Mutating a nanobody against a RelE/ParE family toxin

The target is a type II toxin-antitoxin system RelE/ParE family toxin from Roseateles, or possibly one domain of it: MAAPVYVVEGFRRWMRKQPLRELDLCRAVAEMTRGLVDADLGSGLVKKRIGRSGAGKRSGYRVLVARRNEGPWFFVEGYAKNQQGNVEGAELRAFQRYGLALMTMSSPELLAAVGQGKLKEVNCDEETEVSAGQANPARGAAVA

The starting binder is a 112-residue nanobody: EVQLVESGGGLVQAGGSLRLSCVASGIDIRFNDLAWYRQPPGNERDWVATITPVLNTYADSVKGRFTVSRDNAKNTLYLQMNSLEPEDTATYYCWDKFTGIWGQGTLVTVSS

A model of the two together, with the target as the first chain:
Amino acid sequence: MAAPVYVVEGFRRWMRKQPLRELDLCRAVAEMTRGLVDADLGSGLVKKRIGRSGAGKRSGYRVLVARRNEGPWFFVEGYAKNQQGNVEGAELRAFQRYGLALMTMSSPELLAAVGQGKLKEVNCDEETEVSAGQANPARGAAVA
Amino acid sequence: EVQLVESGGGLVQAGGSLRLSCVASGIDIRFNDLAWYRQPPGNERDWVATITPVLNTYADSVKGRFTVSRDNAKNTLYLQMNSLEPEDTATYYCWDKFTGIWGQGTLVTVSS
Repeated sequence: MAAPVYVVEGFRRWMRKQPLRELDLCRAVAEMTRGLVDADLGSGLVKKRIGRSGAGKRSGYRVLVARRNEGPWFFVEGYAKNQQGNVEGAELRAFQRYGLALMTMSSPELLAAVGQGKLKEVNCDEETEVSAGQANPARGAAVA
Repeated sequence: EVQLVESGGGLVQAGGSLRLSCVASGIDIRFNDLAWYRQPPGNERDWVATITPVLNTYADSVKGRFTVSRDNAKNTLYLQMNSLEPEDTATYYCWDKFTGIWGQGTLVTVSS
């Protein structure tokens, strides 16, 4: 069973301003499950490049994701290609605390956070099964 | 140096509204657990509300009337207080859990 995927409120607002889709987050989760991350920032926090499905790697975005053990995935921050995404010092420690707060929420707290609009669950089950297995064979270079 | 400075207190009639501000310097509040406390005259300091990056919680006595929020660009924590009652009269403090630092407080007086 795939672990739940959440986006925090700030990430969701940022994402609406980008040509990214929830499918792109689901692909990133699948890759991270196999250990494909761009940087391990410690304390369950990782940096990951993502791109639009079918758009090639040049349009990559960078995201910060929190997860520990077999728990839910939390997308906490996003950066467009031309934005600073390096996190160091006090800011890094702050993101690590944020990730810890997310990763240690109980089930009732997660439900409350969703009800307050602080989190939104991303539905990866339907898209992951269908989209991942059905991608138009390598010749899908239709001009977007 | 870390500092928290509250403002926005004052005298208000019962049923009225106020918004308190807590401006932080020396820390980035975006990711911290922050709280509002209040100390009624002659009483101990009571917890009012907590904001974390992902969850807001409130004391039962203020639920539905008070809302905590933050503005990351201004590094400022807010407490919106509606439907104020005389029992809300207190000095209100903001507090940062990570540093343990308190502000100096802002007095709110709610008259009948």

The site centres on a helical part of the target. The binder's CDR1 meets Ala94, Phe95 and Tyr98, along with Glu77 on a strand, while CDR2 runs from Tyr98 past Leu102 and Met105 to Ala112, Ala113, Gln116 and Lys118. Numbering is sequential along each chain and follows no antibody scheme. All structures and binding outcomes here come from computation, not measurement. Each trial mutates the best design so far, called the template, and is compared with it.

1. What do P53L and V54L do together in CDR2? The binder's Pro53 rests on the target's Tyr98, and Val54 touches Tyr98, Leu102 and Met105. The pair is predicted to be harmless, with no clear gain, so the template stays. The leucines keep those contacts and Leu54 also reaches Ala101, suggesting that this nonpolar surface has room for larger aliphatic side chains.

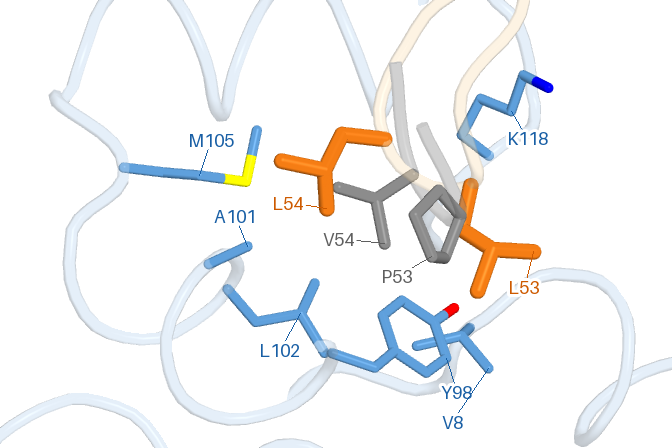
P53L and V54L near the target's Tyr98, Ala101, Leu102 and Met105, with old side chains gray, new ones orange and target residues blue. Dashes in these pictures mark polar contacts in a single prediction; the text counts only contacts that most of the models share.

2. How does V54E fare, replacing the valine that sits among the target's Tyr98, Leu102 and Met105? Predicted binding is far weaker, and the model cannot place the binder reliably. A carboxylate here would probably shed water without finding a positive partner.

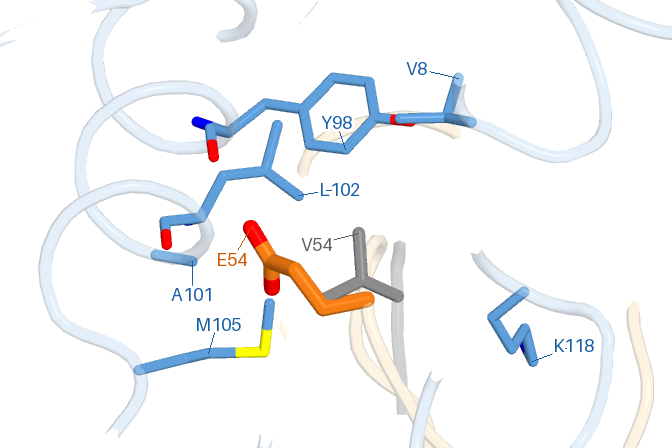
V54E overlaid on the template's pose, near the target's Tyr98, Leu102 and Met105.

3. What is the effect of F31T in CDR1, where the binder's phenylalanine lies against the target's Ala94, Phe95 and Tyr98? The variant ranks far lower and has no dependable pose. Threonine is short and partly polar, so it likely leaves much of this hydrophobic patch uncovered.

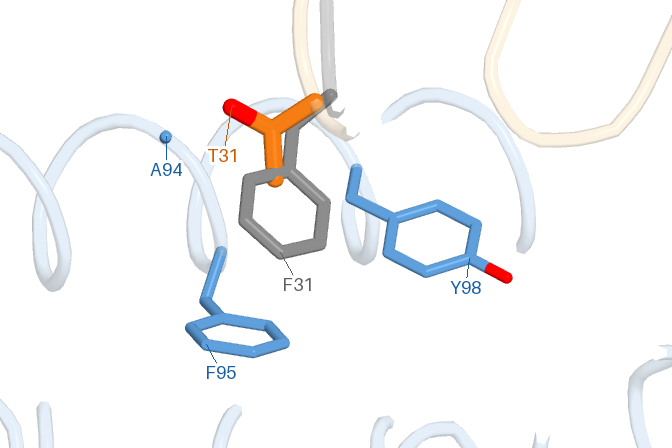
F31T overlaid on the template's pose, near the target's Ala94, Phe95 and Tyr98.

4. And F31Y, which adds a hydroxyl to the ring facing the target's Ala94, Phe95 and Tyr98? This mutation is predicted to be harmful. The binding pose becomes uncertain, but a plausible cause is that the patch offers the hydroxyl neither space nor a partner.

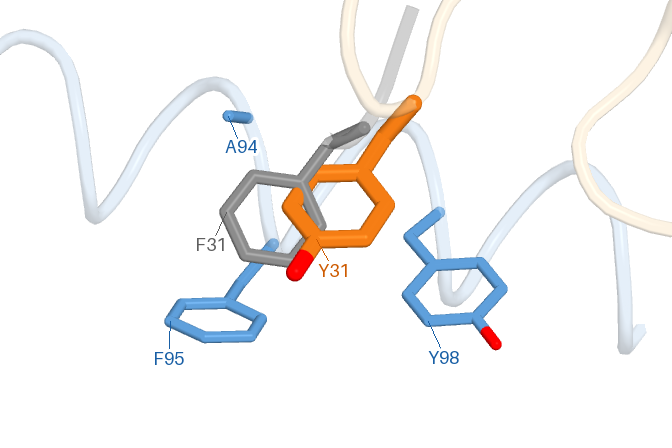
F31Y beside the target's Ala94, Phe95 and Tyr98.

5. What if F31Y is paired with F98Y? The binder's Phe31 covers the same patch, while its Phe98, in CDR3, makes no lasting contact with the target. The pair ranks lower, again without a trustworthy pose. Since F31Y alone does likewise, it could account for the loss.

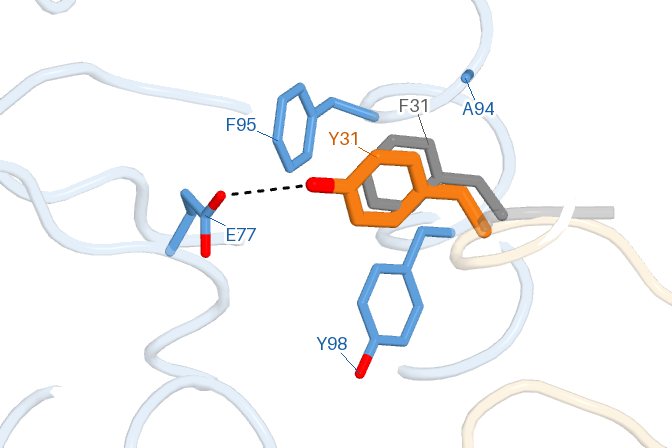
F31Y with the target's Glu77, Ala94, Phe95 and Tyr98.

6. How do F31I and T52Y act in combination? They replace the ring on the target's Ala94, Phe95 and Tyr98 and a CDR2 threonine that only grazes the target's Lys118. Predicted binding is weaker, and the binder's placement is unclear. Branched isoleucine may fit poorly, or tyrosine may crowd the interface; the trial cannot separate the two.

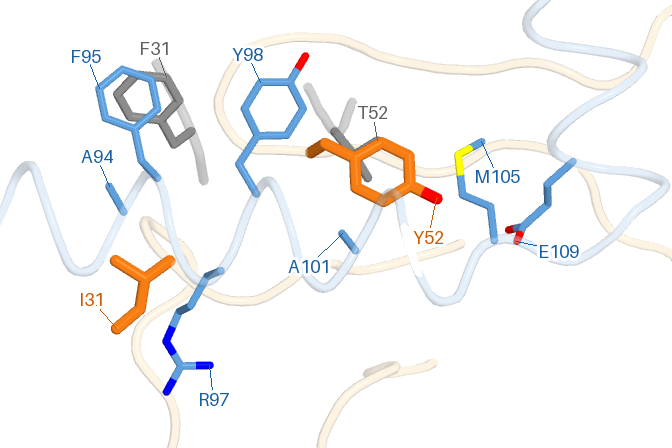
F31I and T52Y near the target's Ala94, Phe95, Arg97, Tyr98 and Met105.

7. What comes of D28N, at a CDR1 aspartate with no persistent target contact? The mutation is predicted to be helpful, and this design becomes the template. Asn28 makes no regular contact either, so the contacts do not explain the gain. Removing a negative charge might influence the loop's shape or its longer-range electrostatics.

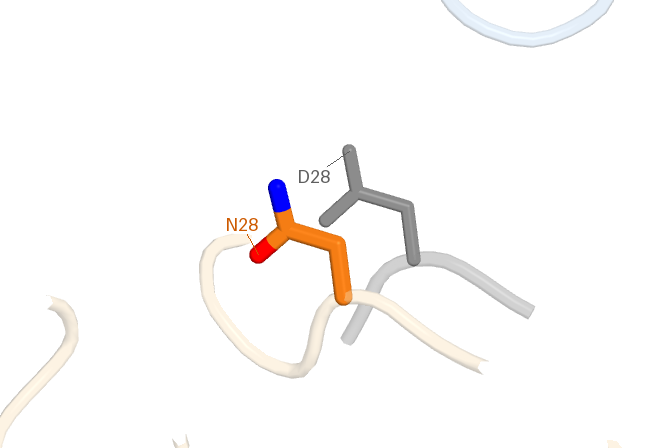
D28N, with no target residue close enough to be drawn.

8. Where does F31L lead, trading the ring on the target's Ala94, Phe95 and Tyr98 for an aliphatic side chain? Predicted binding is stronger, and Leu31 is carried forward. It touches the same residues, so the advantage probably lies in fit. Leucine is fully nonpolar, less bulky than phenylalanine and, unlike threonine or isoleucine, unbranched next to the backbone.

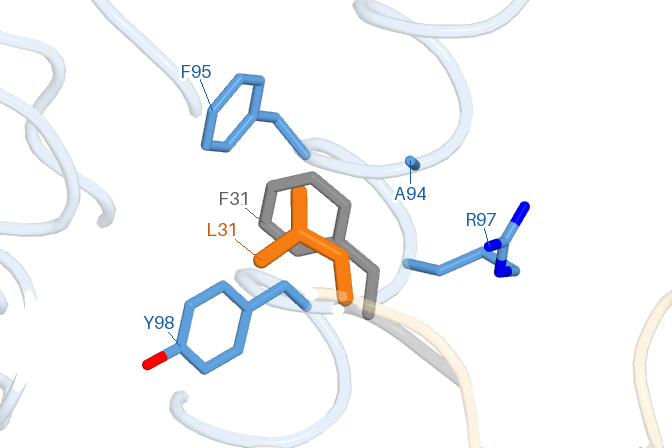
F31L beside the target's Ala94, Phe95, Arg97 and Tyr98.

9. What does L55V do in CDR2, where the template's leucine leans on the target's Ala112 and Ala113? It ranks far lower. Val55 has no consistent contact with the target. Alanines hardly project from their helix, so the binder presumably has to supply the reach, and valine is a carbon shorter.

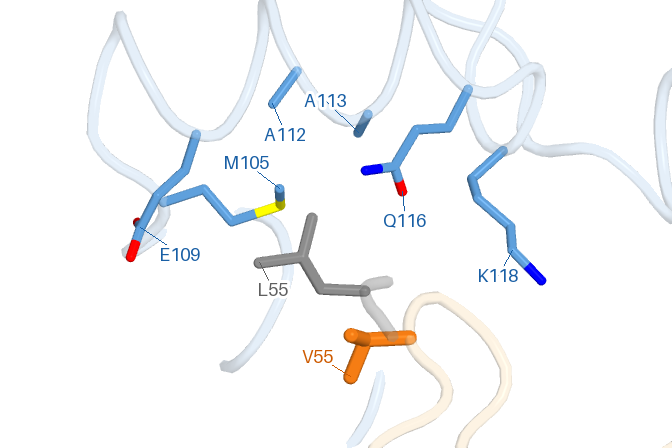
L55V near the target's Glu109, Ala112 and Ala113.

10. How do P53I and F98S work out together? The binder's Pro53 touches the target's Tyr98, and in this template the binder's Phe98 lies against the target's Arg97. The pair ranks higher and becomes the template. Ile53 keeps Tyr98 and adds the target's Val8, while Ser98 makes no stable contact. CDR1 changes too: Arg30 gains a salt bridge to the target's Glu91, Leu31 gains a backbone hydrogen bond to Tyr98, and Asp33 forms a salt bridge with Arg97 as Asn32 loses its hydrogen bond to that arginine. Isoleucine may extend the hydrophobic contact and serine may free Arg97 for Asp33, but neither mutation can be credited alone.

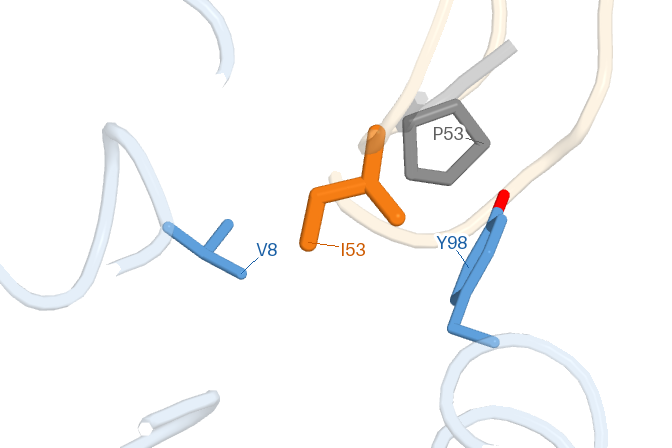
P53I with the target's Val8 and Tyr98.

11. What happens with L31R? The binder's Leu31 now nestles against the target's Ala94 and Phe95, with its backbone hydrogen-bonded to Tyr98. The mutation is predicted to be very harmful, and no reliable pose emerges. Although the target's Glu77 and Glu91 are nearby, the position seems to demand a compact nonpolar group, which arginine is not.

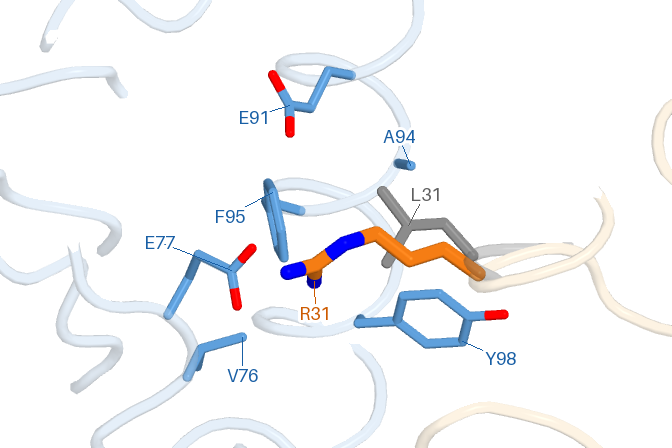
L31R overlaid on the template's pose, near the target's Glu77, Glu91, Ala94, Phe95 and Tyr98.

12. How does D33I turn out, given that the binder's Asp33 has a salt bridge to the target's Arg97 and a hydrogen bond to Tyr98? The variant ranks far lower, with its pose in doubt. Isoleucine's side chain can form neither bond, which likely leaves both target groups without their partner.

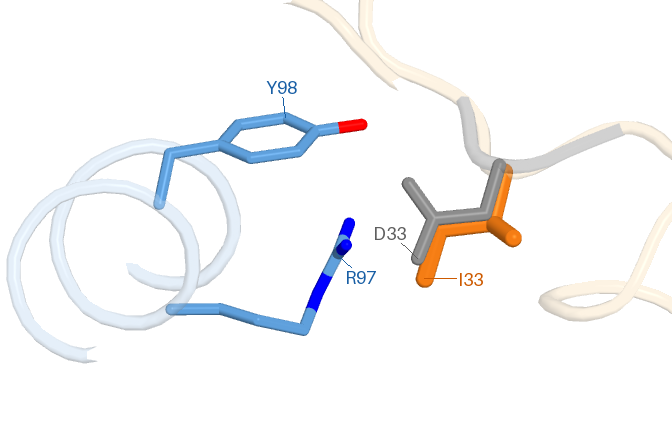
D33I overlaid on the template's pose, near the target's Arg97 and Tyr98.

13. What about D33L, at the same aspartate bonded to the target's Arg97 and Tyr98? Predicted binding is much weaker, and the model again settles on no convincing arrangement. Leucine branches as aspartate does, so the missing carboxylate is a likelier cause than shape.

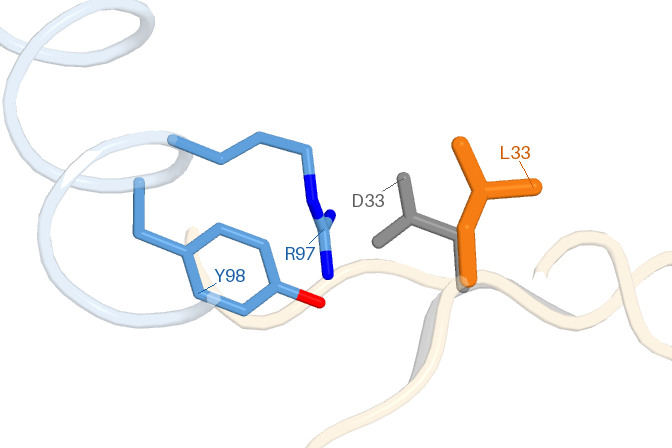
D33L overlaid on the template's pose, near the target's Arg97 and Tyr98.

14. What follows from combining L31V with N56D? The binder's Leu31 contacts the target's Ala94, Phe95 and Tyr98. In CDR2, Asn56 lies against the target's Gln116, makes a backbone hydrogen bond with it, and hydrogen-bonds to Lys118. The pair is predicted to be very harmful, and the pose is unresolved. Valine may be too short, or the new charge may be unsuitable.

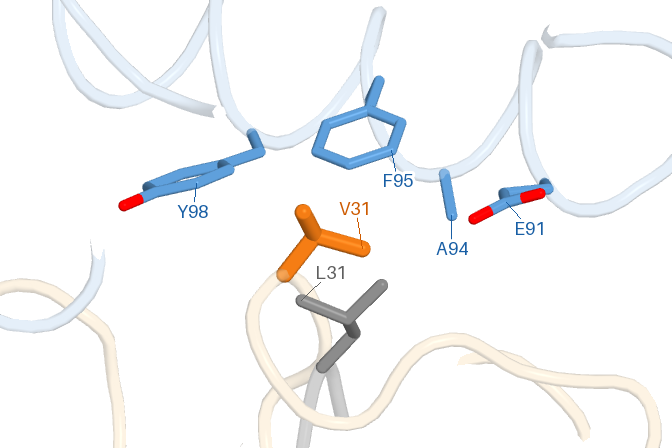
L31V near the target's Glu91, Ala94, Phe95 and Tyr98.

15. What does N56D do by itself to the asparagine held by the target's Gln116 and Lys118? It ranks far lower, so the previous loss cannot be pinned on Val31. Asp56 keeps the backbone hydrogen bond and forms a salt bridge with Lys118, but it no longer nestles against Gln116, and the binder's Asp33 loses its salt bridge to Arg97. The new ion pair may not repay the cost of partly burying a charge and disturbing the interface elsewhere.

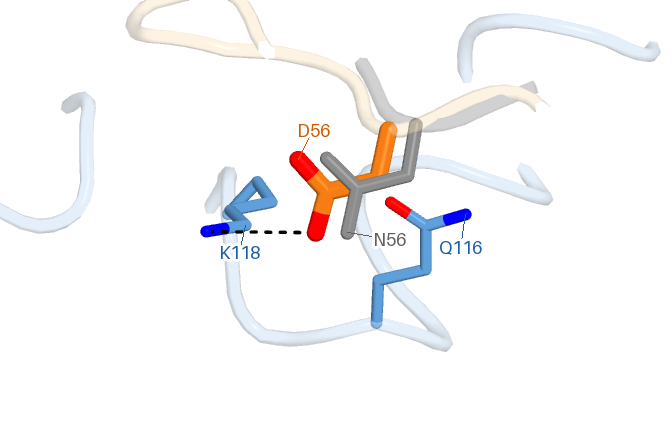
N56D with the target's Gln116 and Lys118.

16. How does D33E fare, lengthening the acid that bonds to the target's Arg97 and Tyr98? Predicted binding is far weaker. Glu33 holds no steady contact, the binder's Leu31 trades its backbone hydrogen bond to Tyr98 for nonpolar contact, and Thr52 loses touch with Tyr98, though Val54 gains the target's Ala101. Charge alone appears insufficient: the extra methylene probably puts the carboxylate out of position.

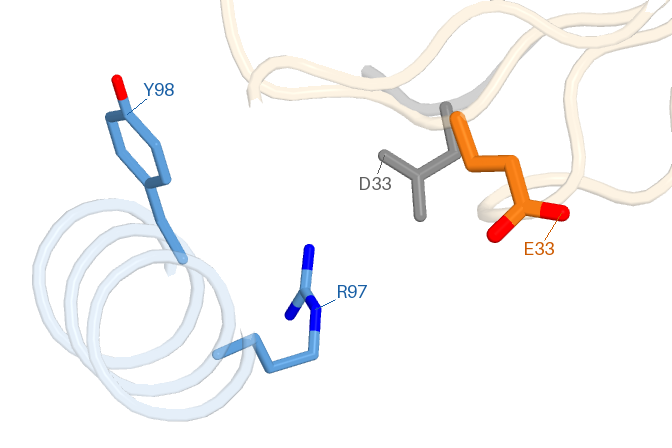
D33E near the target's Arg97 and Tyr98.

17. What is the result of L31Y, at the leucine that touches the target's Ala94 and Phe95 and bonds through its backbone to Tyr98? This design ranks far lower. Tyr31 keeps Ala94 and Phe95, but its backbone hydrogen bond goes to Arg97 instead. The binder's Arg30 loses Glu91 and Asp33 loses both Arg97 and Tyr98, while Val54 picks up Ala101. The larger side chain seems to push CDR1 away from its polar partners, in keeping with tyrosine's earlier showing here.

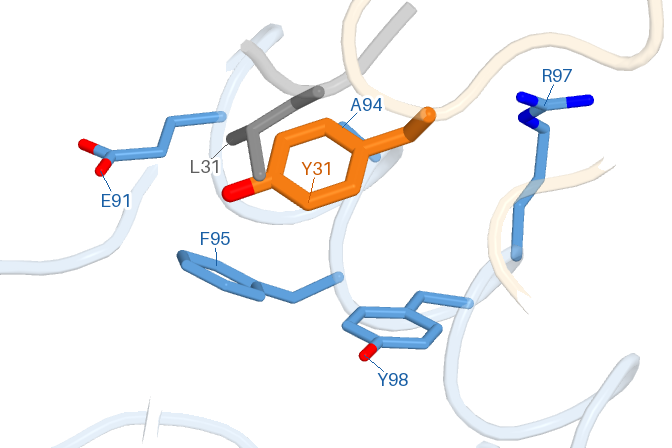
L31Y with the target's Glu91, Ala94, Phe95, Arg97 and Tyr98.

The best design overall comes from trial 10 and carries D28N, F31L, P53I and F98S. It ranks far higher than the start, and its predicted interface is moderately confident.

Its sequence is: EVQLVESGGGLVQAGGSLRLSCVASGINIRLNDLAWYRQPPGNERDWVATITIVLNTYADSVKGRFTVSRDNAKNTLYLQMNSLEPEDTATYYCWDKSTGIWGQGTLVTVSS

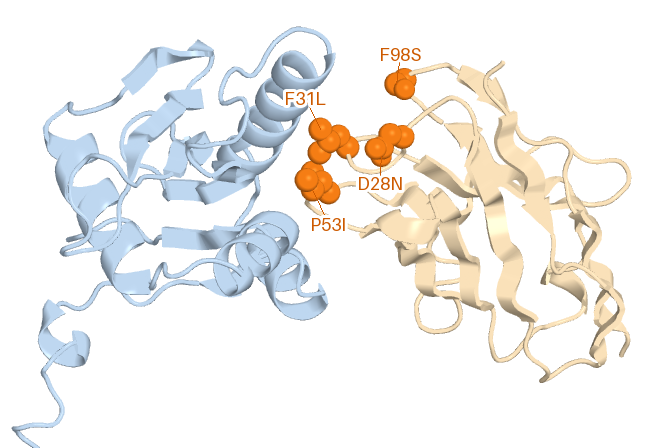
The final complex, with the target pale blue, the binder pale orange and the side chains that differ from the start as orange spheres.

So what does this target want from a binder? The predictions favor nonpolar contact around the target's Tyr98, flanked by precisely placed polar bonds. In CDR1, they prefer leucine at position 31 against Ala94 and Phe95, with phenylalanine next and threonine, tyrosine and arginine to be avoided. Position 33 calls for aspartate to engage Arg97 and Tyr98, since both hydrophobic replacements and the longer glutamate rank far lower. Arg30 pairs with Glu77 and Glu91, though no trial tests it.

In CDR2, the predictions favor aliphatic side chains: Ile53 on Val8 and Tyr98, Val54 among Tyr98, Leu102 and Met105, and Leu55 reaching Met105, Glu109, Ala112 and Ala113. Neutral Asn56 suits Gln116 and Lys118. They disfavor an acid at position 54 or 56 and the shorter valine at 55. Asn28 is favored for reasons the contacts do not show, and Ile53 and Ser98 are supported only as a pair.